A tyrosine set in a helix, with acidic residues, a lysine and a leucine for neighbours, was the most distinctive feature of the site addressed here. The target was the S-adenosylmethionine decarboxylase proenzyme of a Gracilibacteria bacterium, and the starting design was a helical minibinder of 93 residues. All structures and binding outcomes described below were produced by a model, and none was measured.

The target sequence was: MNGNDYINLKFKNDNISAINKPKGTHILAEFYGIEESFGLTEDYLKEKMSLFVKQANLFELGNIFHSFGENSYTFVICLAESHFTLHSWPEDNYLTLDIFVCDYKKDNKEKAFDLFEKVAKFYNPKHIEKKIIYR

The binder began as: GLARARALGKIIVKLGNEARAEMKKLVKEYKDKSDPKLNDKYDDLAEQVDEEFDFAISFLLRKTKDPKFEIKDAKRLLGGVFQMAFMKLKQIN

In silico complex, binder last:
Amino acid sequence: MNGNDYINLKFKNDNISAINKPKGTHILAEFYGIEESFGLTEDYLKEKMSLFVKQANLFELGNIFHSFGENSYTFVICLAESHFTLHSWPEDNYLTLDIFVCDYKKDNKEKAFDLFEKVAKFYNPKHIEKKIIYR
Amino acid sequence: GLARARALGKIIVKLGNEARAEMKKLVKEYKDKSDPKLNDKYDDLAEQVDEEFDFAISFLLRKTKDPKFEIKDAKRLLGGVFQMAFMKLKQIN
């Protein structure tokens, strides 16, 4: 069952078709083959990601960073009506990336892709698996 | 104090610009020995190197106000930035 079938089943008995149109762009990505680099700190990563958010014309409201040591971390960035997350598994050269950008008052999908490309260029993974969901 | 932060800042700028110059030299050397079809990738990396070292130097200059910050911390960060760029360089092929 694909996403359209699921949506149709979920709202089949509901009369709210005006609410069914997509409200944002969700990029889900898995980065493989990230070569580990020493010397980068939590503060450096926070400032680097804040720069990317700004360059993509998005607005950061706050963030939570939790280190598990040795470049293993969970990083969640709250954006205006949106979000951006990173989860690092350095022992597997692996990182997951989650970007949602809301289409408040206009189509903002290019901001989501712009942020994604900046993050991908920074980590330089050997392989990316990416899914894009419009909701 | 301010005298210490100024002295560290001068060292950071010198070290950062030296590392940037060495990495840009390496990018050019790889580009000159590579298939011309890859020229755009090497040019993109050279631009990224300037951006990354500009960011790293600015970040480090803001850290000089912290009395616990030492020049070894700057060397470690600049080394990491250099290493990341070098890994990207090797992957262009």

The tyrosine, Tyr44, shared its target helix with Asp43, Glu47, Lys48 and Leu51, and the binder's second helix lay across this surface. The binder's third helix followed the target loop from Glu35 to Leu40 and reached Lys121, Phe122 and Asn124. Each candidate was made from the parent sequence, meaning the best design at that point, and was compared with it.

The first candidate changed glycine 80 to alanine and glutamine 83 to glutamate, and predicted binding was stronger. Both positions lay in the third helix. Gly80 had made a backbone hydrogen bond to target Ser37, whereas Ala80 rested against target Gly39 and Leu40. Gln83 had touched target Phe38, but Glu83 found no lasting partner. Alanine adds a small nonpolar surface and favors a helix more than glycine does, which may have helped, although the effects of the two mutations could not be separated. Both were carried forward.

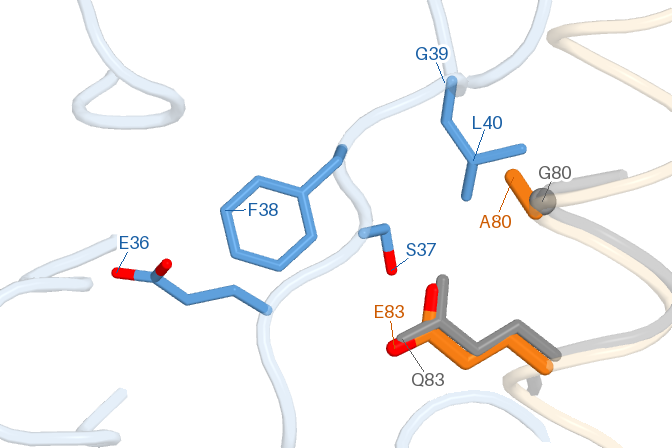
Glycine 80 to alanine and glutamine 83 to glutamate beside the target loop from Glu36 to Leu40, with old side chains in gray, new ones in orange and target residues in blue. In every panel, a dashed line is a polar contact in that particular model; the discussion ignores those that don't recur across predictions.

Mutating lysine 63 to valine, in the second helix, weakened predicted binding. The lysine had formed a salt bridge with target Asp43, and the short, uncharged valine made no consistent contact in its place. Loss of the charge pair was the simplest explanation, and Lys63 was retained.

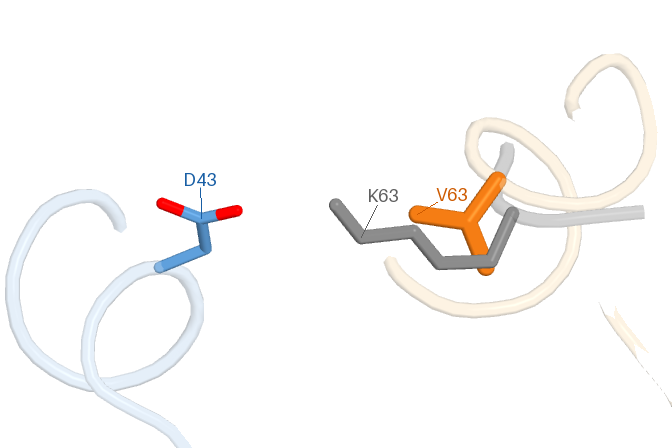
Lysine 63 to valine, shown with target Asp43.

With phenylalanine 55 changed to tyrosine, predicted binding was much weaker. Phe55, in the second helix, lay against target Tyr44, Glu47, Lys48 and Leu51. Tyrosine kept all these neighbours and added a hydrogen bond to Glu47, so the contacts alone did not explain the result. Possibly the hydroxyl cost more to remove from water than the new bond repaid. The mutation was discarded.

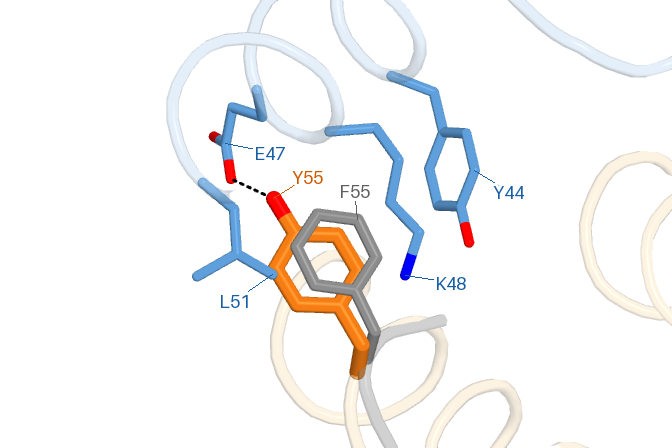
Phenylalanine 55 to tyrosine among target Tyr44, Glu47, Lys48 and Leu51.

The next candidate paired glutamate 51 to alanine with phenylalanine 59 to asparagine, and its predicted binding was far weaker. Of these second-helix residues, Glu51 had no regular contact with the target, while Phe59 covered target Asp43, Tyr44 and Glu47. The mutant could not be placed on the target with confidence. A small polar amide was probably a poor substitute for the ring, though that mutation was not tested alone, and the parent sequence stood.

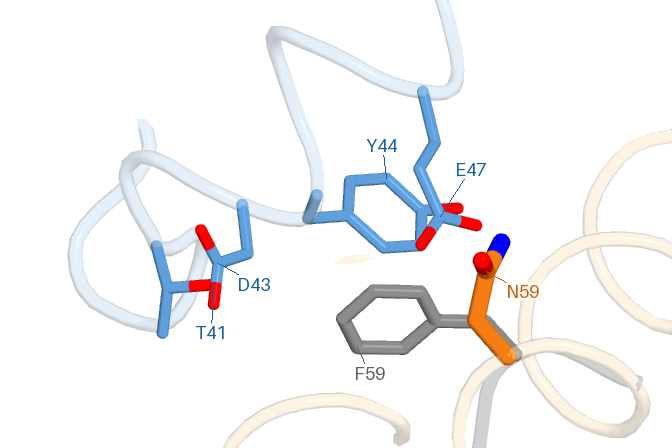
Phenylalanine 59 to asparagine, overlaid on the parent's pose near target Thr41, Asp43, Tyr44 and Glu47.

Combining phenylalanine 59 to leucine, arginine 62 to glutamate and methionine 84 to alanine greatly weakened predicted binding. In the parent, Phe59 lay on the target helix, Arg62 paired with target Glu47, and Met84 reached from the third helix to target Ser37, Leu40 and Phe122. No reliable arrangement emerged for the mutant complex. The mutations shrank two hydrophobic side chains and put a negative charge where a positive one had faced Glu47. Any of these could have contributed, and none was kept.

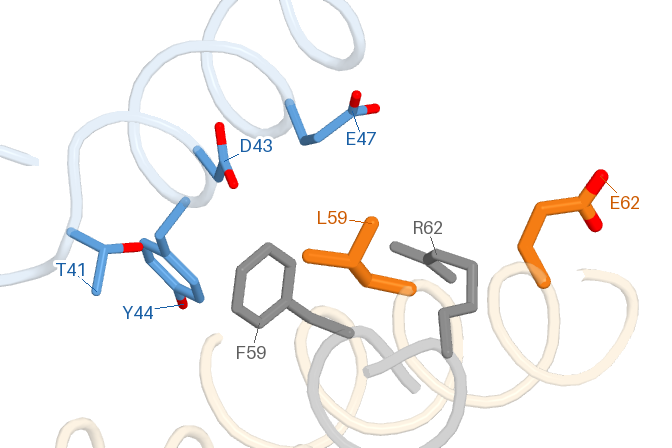
Phenylalanine 59 to leucine and arginine 62 to glutamate, with target Thr41, Asp43, Tyr44 and Glu47.

The single mutation of glutamate 52 to phenylalanine made predicted binding much weaker. Glu52 had extended from the second helix into a salt bridge with target Lys48, and after the change the binder's position on the target was uncertain. This suggested that the position needed the charge, had no room for a ring, or both. Glutamate therefore stayed.

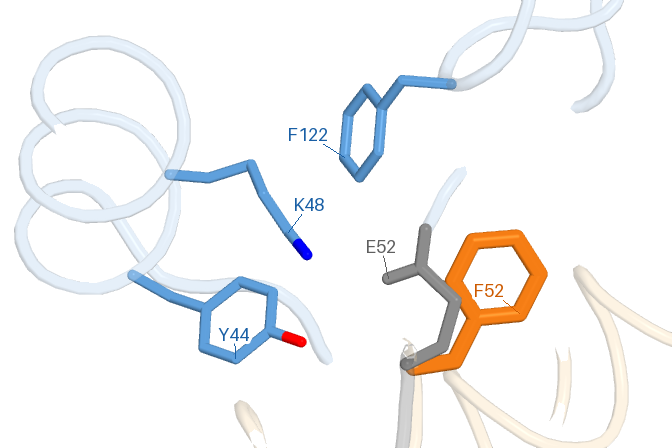
Glutamate 52 to phenylalanine, superimposed on the parent's pose beside target Tyr44, Lys48 and Phe122.

Near the end of the third helix, changing glutamine 91 to arginine strengthened predicted binding. Glutamine had hydrogen-bonded to target Asn124. Arginine bonded to the backbones of target Gly33 and Asn124, formed a salt bridge with Glu35 and lay along Lys126. Its length and its broad guanidinium group, a versatile hydrogen-bond donor, apparently let it span loops from distant parts of the target chain. This candidate became the parent sequence.

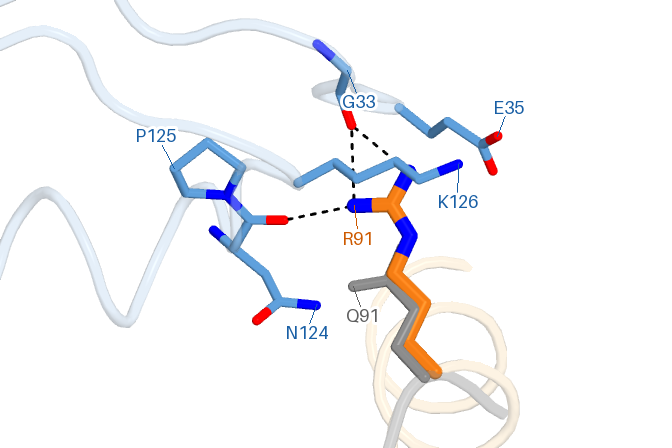
Glutamine 91 to arginine, with target Gly33, Glu35, Asn124, Pro125 and Lys126.

A candidate carrying phenylalanine 59 to glutamate, lysine 63 to arginine and leucine 77 to phenylalanine was predicted to bind far more weakly. Its bound geometry was too doubtful for new contacts to be read. Phe59 had sat against target Asp43, Tyr44 and Glu47, where the acids would be expected to repel a glutamate. Arg63 conserved the charge that had paired with Asp43, while Phe77 added bulk where the third helix had met target Leu40 and Tyr44. Repulsion and crowding were both plausible causes, and the parent was unchanged.

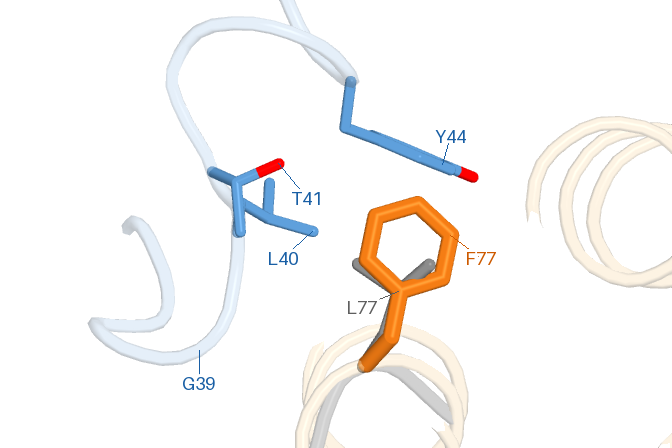
Leucine 77 to phenylalanine, laid onto the parent's pose next to target Gly39, Leu40, Thr41 and Tyr44.

When phenylalanine 55 was mutated to tryptophan, predicted binding was weaker. The larger ring still met target Tyr44, Glu47, Lys48 and Leu51. Farther away, binder Met84 and Met87 came into contact with target Glu36, and Met87 left Glu35. The interface may have had to adjust to accommodate the indole, and phenylalanine was kept.

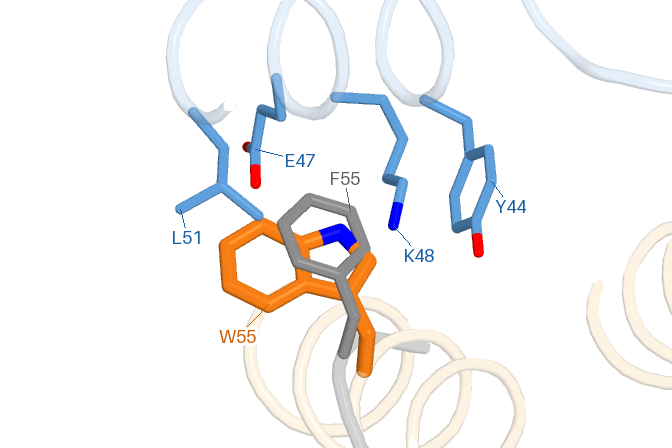
Phenylalanine 55 to tryptophan, with target Tyr44, Glu47, Lys48 and Leu51.

Aspartate 54 to serine, phenylalanine 86 to valine and methionine 87 to phenylalanine together gave stronger predicted binding. Neither position 54 in the second helix nor position 86 in the third engaged the target steadily, before or after. Met87 had touched target Glu35, and Phe87 reached both Glu35 and Phe38. Elsewhere, binder Glu52 gained a hydrogen bond to target Tyr44, Val81 settled against the same tyrosine, and Ala80 met Phe38. The new pairing of aromatic rings offered a reasonable explanation, but indirect effects of the other mutations could not be excluded. All three entered the parent sequence.

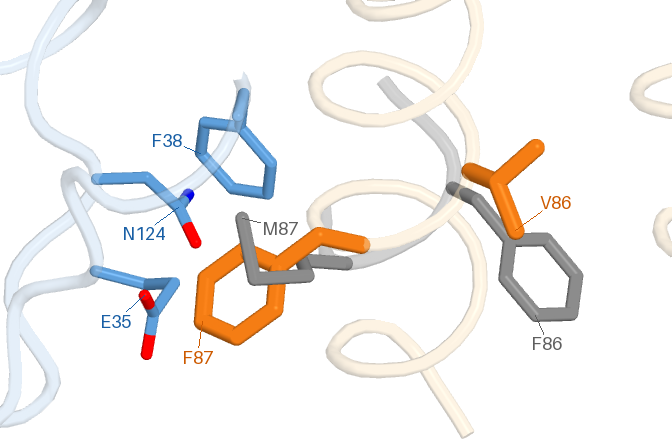
Methionine 87 to phenylalanine and phenylalanine 86 to valine, near target Glu35, Phe38 and Asn124.

In the third helix, the combination of glutamate 83 to asparagine, phenylalanine 87 to methionine and arginine 91 to lysine left predicted binding much weaker. Asn83 lost the glancing contact that Glu83 now made with target Phe38, and Met87 only grazed target Glu35 and Glu36. Lys91 preserved the hydrogen bonds to the target backbone. Binder Ala80 and Met84 also parted from Phe38, and Val81 from Tyr44. Looser packing around these target rings may have mattered, but no single mutation could be held responsible, and the set was dropped.

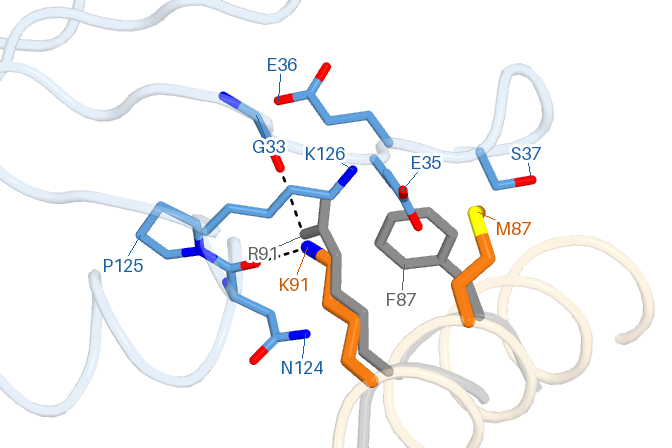
Arginine 91 to lysine and phenylalanine 87 to methionine, with target residues including Gly33, Glu35, Glu36, Asn124 and Lys126.

Mutation of glutamine 48 to alanine along with glutamate 83 to glycine produced far weaker predicted binding. Gln48, in the second helix, had only brushed target Lys121, and alanine lost that contact. Position 83 remained marginally in touch with target Phe38, while binder Val81 came away from Tyr44. Such modest changes did not readily account for so large an effect, although glycine may have destabilized the third helix. Neither mutation was adopted.

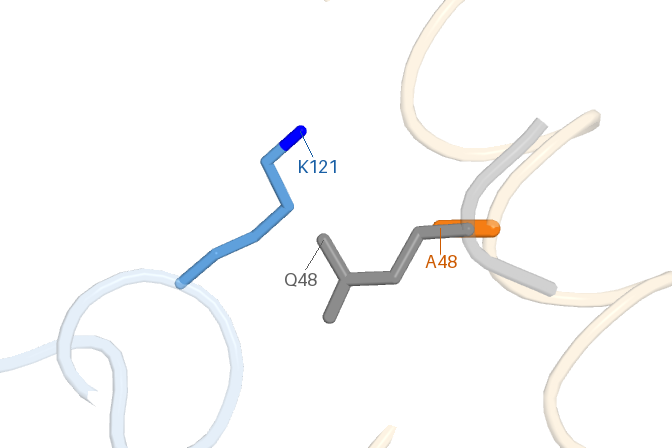
Glutamine 48 to alanine, shown with target Lys121.

Changing phenylalanine 87 to valine on its own weakened predicted binding. Valine touched target Glu36 instead of Glu35 and Phe38. Binder Ala80 lost target Phe38 and Leu40, and Val81 lost Tyr44, while new contacts formed from Glu52 to target Phe122 and from Met84 to target Glu36 and Ser37. The short, branched side chain seemed unable to seat the helix against the loop as the ring had, and Phe87 remained.

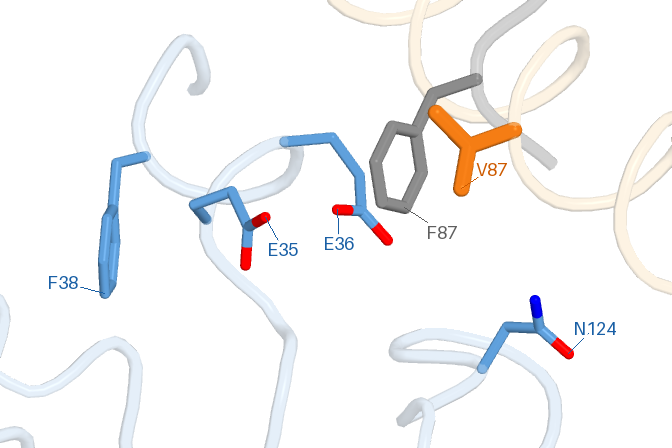
Phenylalanine 87 to valine beside target Glu35, Glu36, Phe38 and Asn124.

For the candidate bearing only arginine 91 to lysine, predicted binding was much weaker. In the current parent, Arg91 no longer paired with target Glu35 and lay close to the like charge of target Lys126. Lysine kept the backbone hydrogen bonds to Gly33 and Asn124 and even formed a salt bridge with Glu35, so the local contacts did not explain the outcome. Farther along the helix, however, Ala80 separated from target Leu40 and Val81 from target Tyr44. Arginine, which was retained, may have held the helix at an angle better suited to that packing.

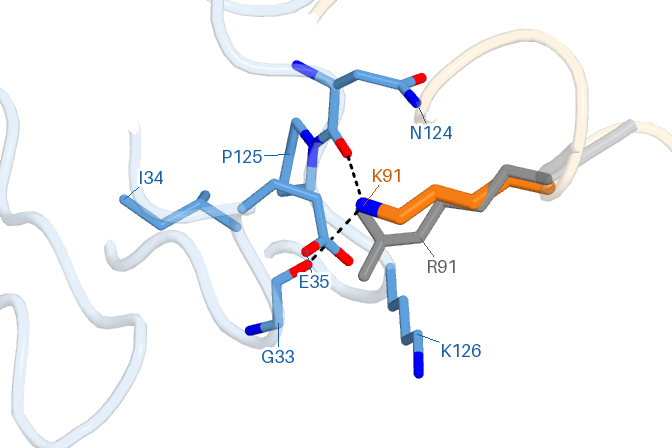
Arginine 91 to lysine, with target Gly33 to Glu35 and Asn124 to Lys126.

Mutating phenylalanine 55 to glutamine sharply weakened predicted binding. Glutamine hydrogen-bonded to target Lys48 and still touched Leu51, but it no longer covered Tyr44 or Glu47. The binder shifted, breaking the bond from Glu52 to target Tyr44 and the contact between Leu77 and target Leu40, and the candidate was set aside. Together with the tyrosine and tryptophan results, this implied that the position favored a wholly nonpolar ring of phenylalanine's size.

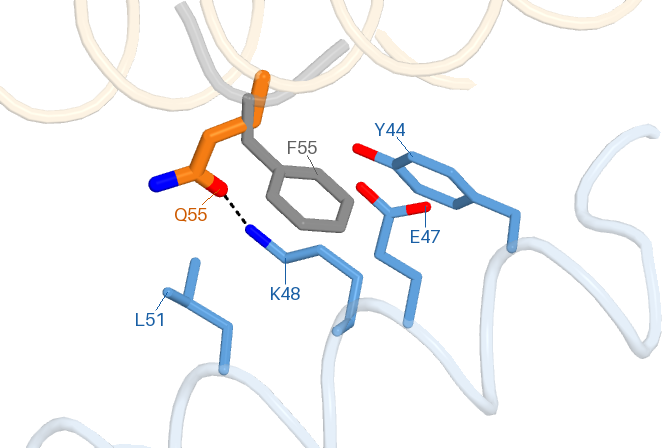
Phenylalanine 55 to glutamine among target Tyr44, Glu47, Lys48 and Leu51.

Isoleucine 12 to valine, alanine 85 to leucine and phenylalanine 87 to methionine, introduced together, made predicted binding far weaker. Position 12 in the first helix and position 85 in the third had no persistent target contact in either design. Met87 kept target Glu35 but not Phe38, which binder Met84 also lost, and both Glu52 and Val81 disengaged from target Tyr44. This agreed with the apparent value of a ring at position 87, although the other mutations might have disturbed the binder's own fold. The parent sequence was retained.

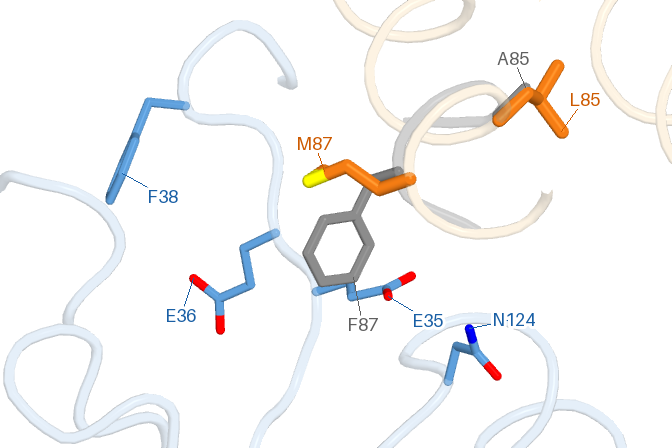
Phenylalanine 87 to methionine and alanine 85 to leucine, near target Glu35, Glu36, Phe38 and Asn124.

The best design overall thus differed from the start by Ser54, Ala80, Glu83, Val86, Phe87 and Arg91. Its predicted binding was far stronger than that of the starting design, and its interface was modelled with confidence.

Its sequence was: GLARARALGKIIVKLGNEARAEMKKLVKEYKDKSDPKLNDKYDDLAEQVDEEFSFAISFLLRKTKDPKFEIKDAKRLLGAVFEMAVFKLKRIN

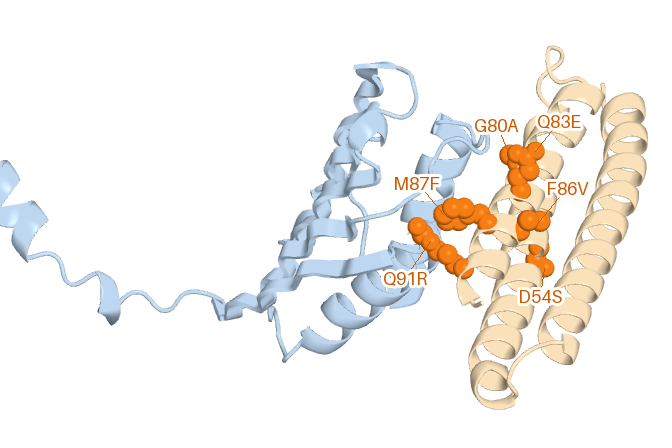
The whole final complex, with the target in pale blue, the binder in pale orange and the side chains that differ from the start as orange spheres.

Against the target helix bearing Tyr44, the predictions favored a nonpolar centre bordered by complementary charges. Binder position 55 was best served by phenylalanine, and Phe59 also appeared important, though it was only ever changed in combination. Around these rings, the preferred binder offered an acid at position 52 for target Lys48, and basic side chains at 62 and 63 for target Glu47 and Asp43, with the evidence for 62 being less direct.

Along the target loops, the predictions favored a hydrophobic face made of binder Leu77, a small Ala80, Val81, Met84 and an aromatic Phe87, which together covered target Phe38, Leu40, Tyr44 and Phe122. Binder Lys88 and Arg91 supplied hydrogen bonds to the target backbone, and lysine was no substitute for arginine at 91. The modelled results argued against polar side chains at 55 or 59, a larger ring at 55, a nonaromatic residue at 87, and removal or reversal of the bordering charges. They also cautioned against trusting an added hydrogen bond or salt bridge, especially where packing on Tyr44 and the neighbouring loop was lost in exchange.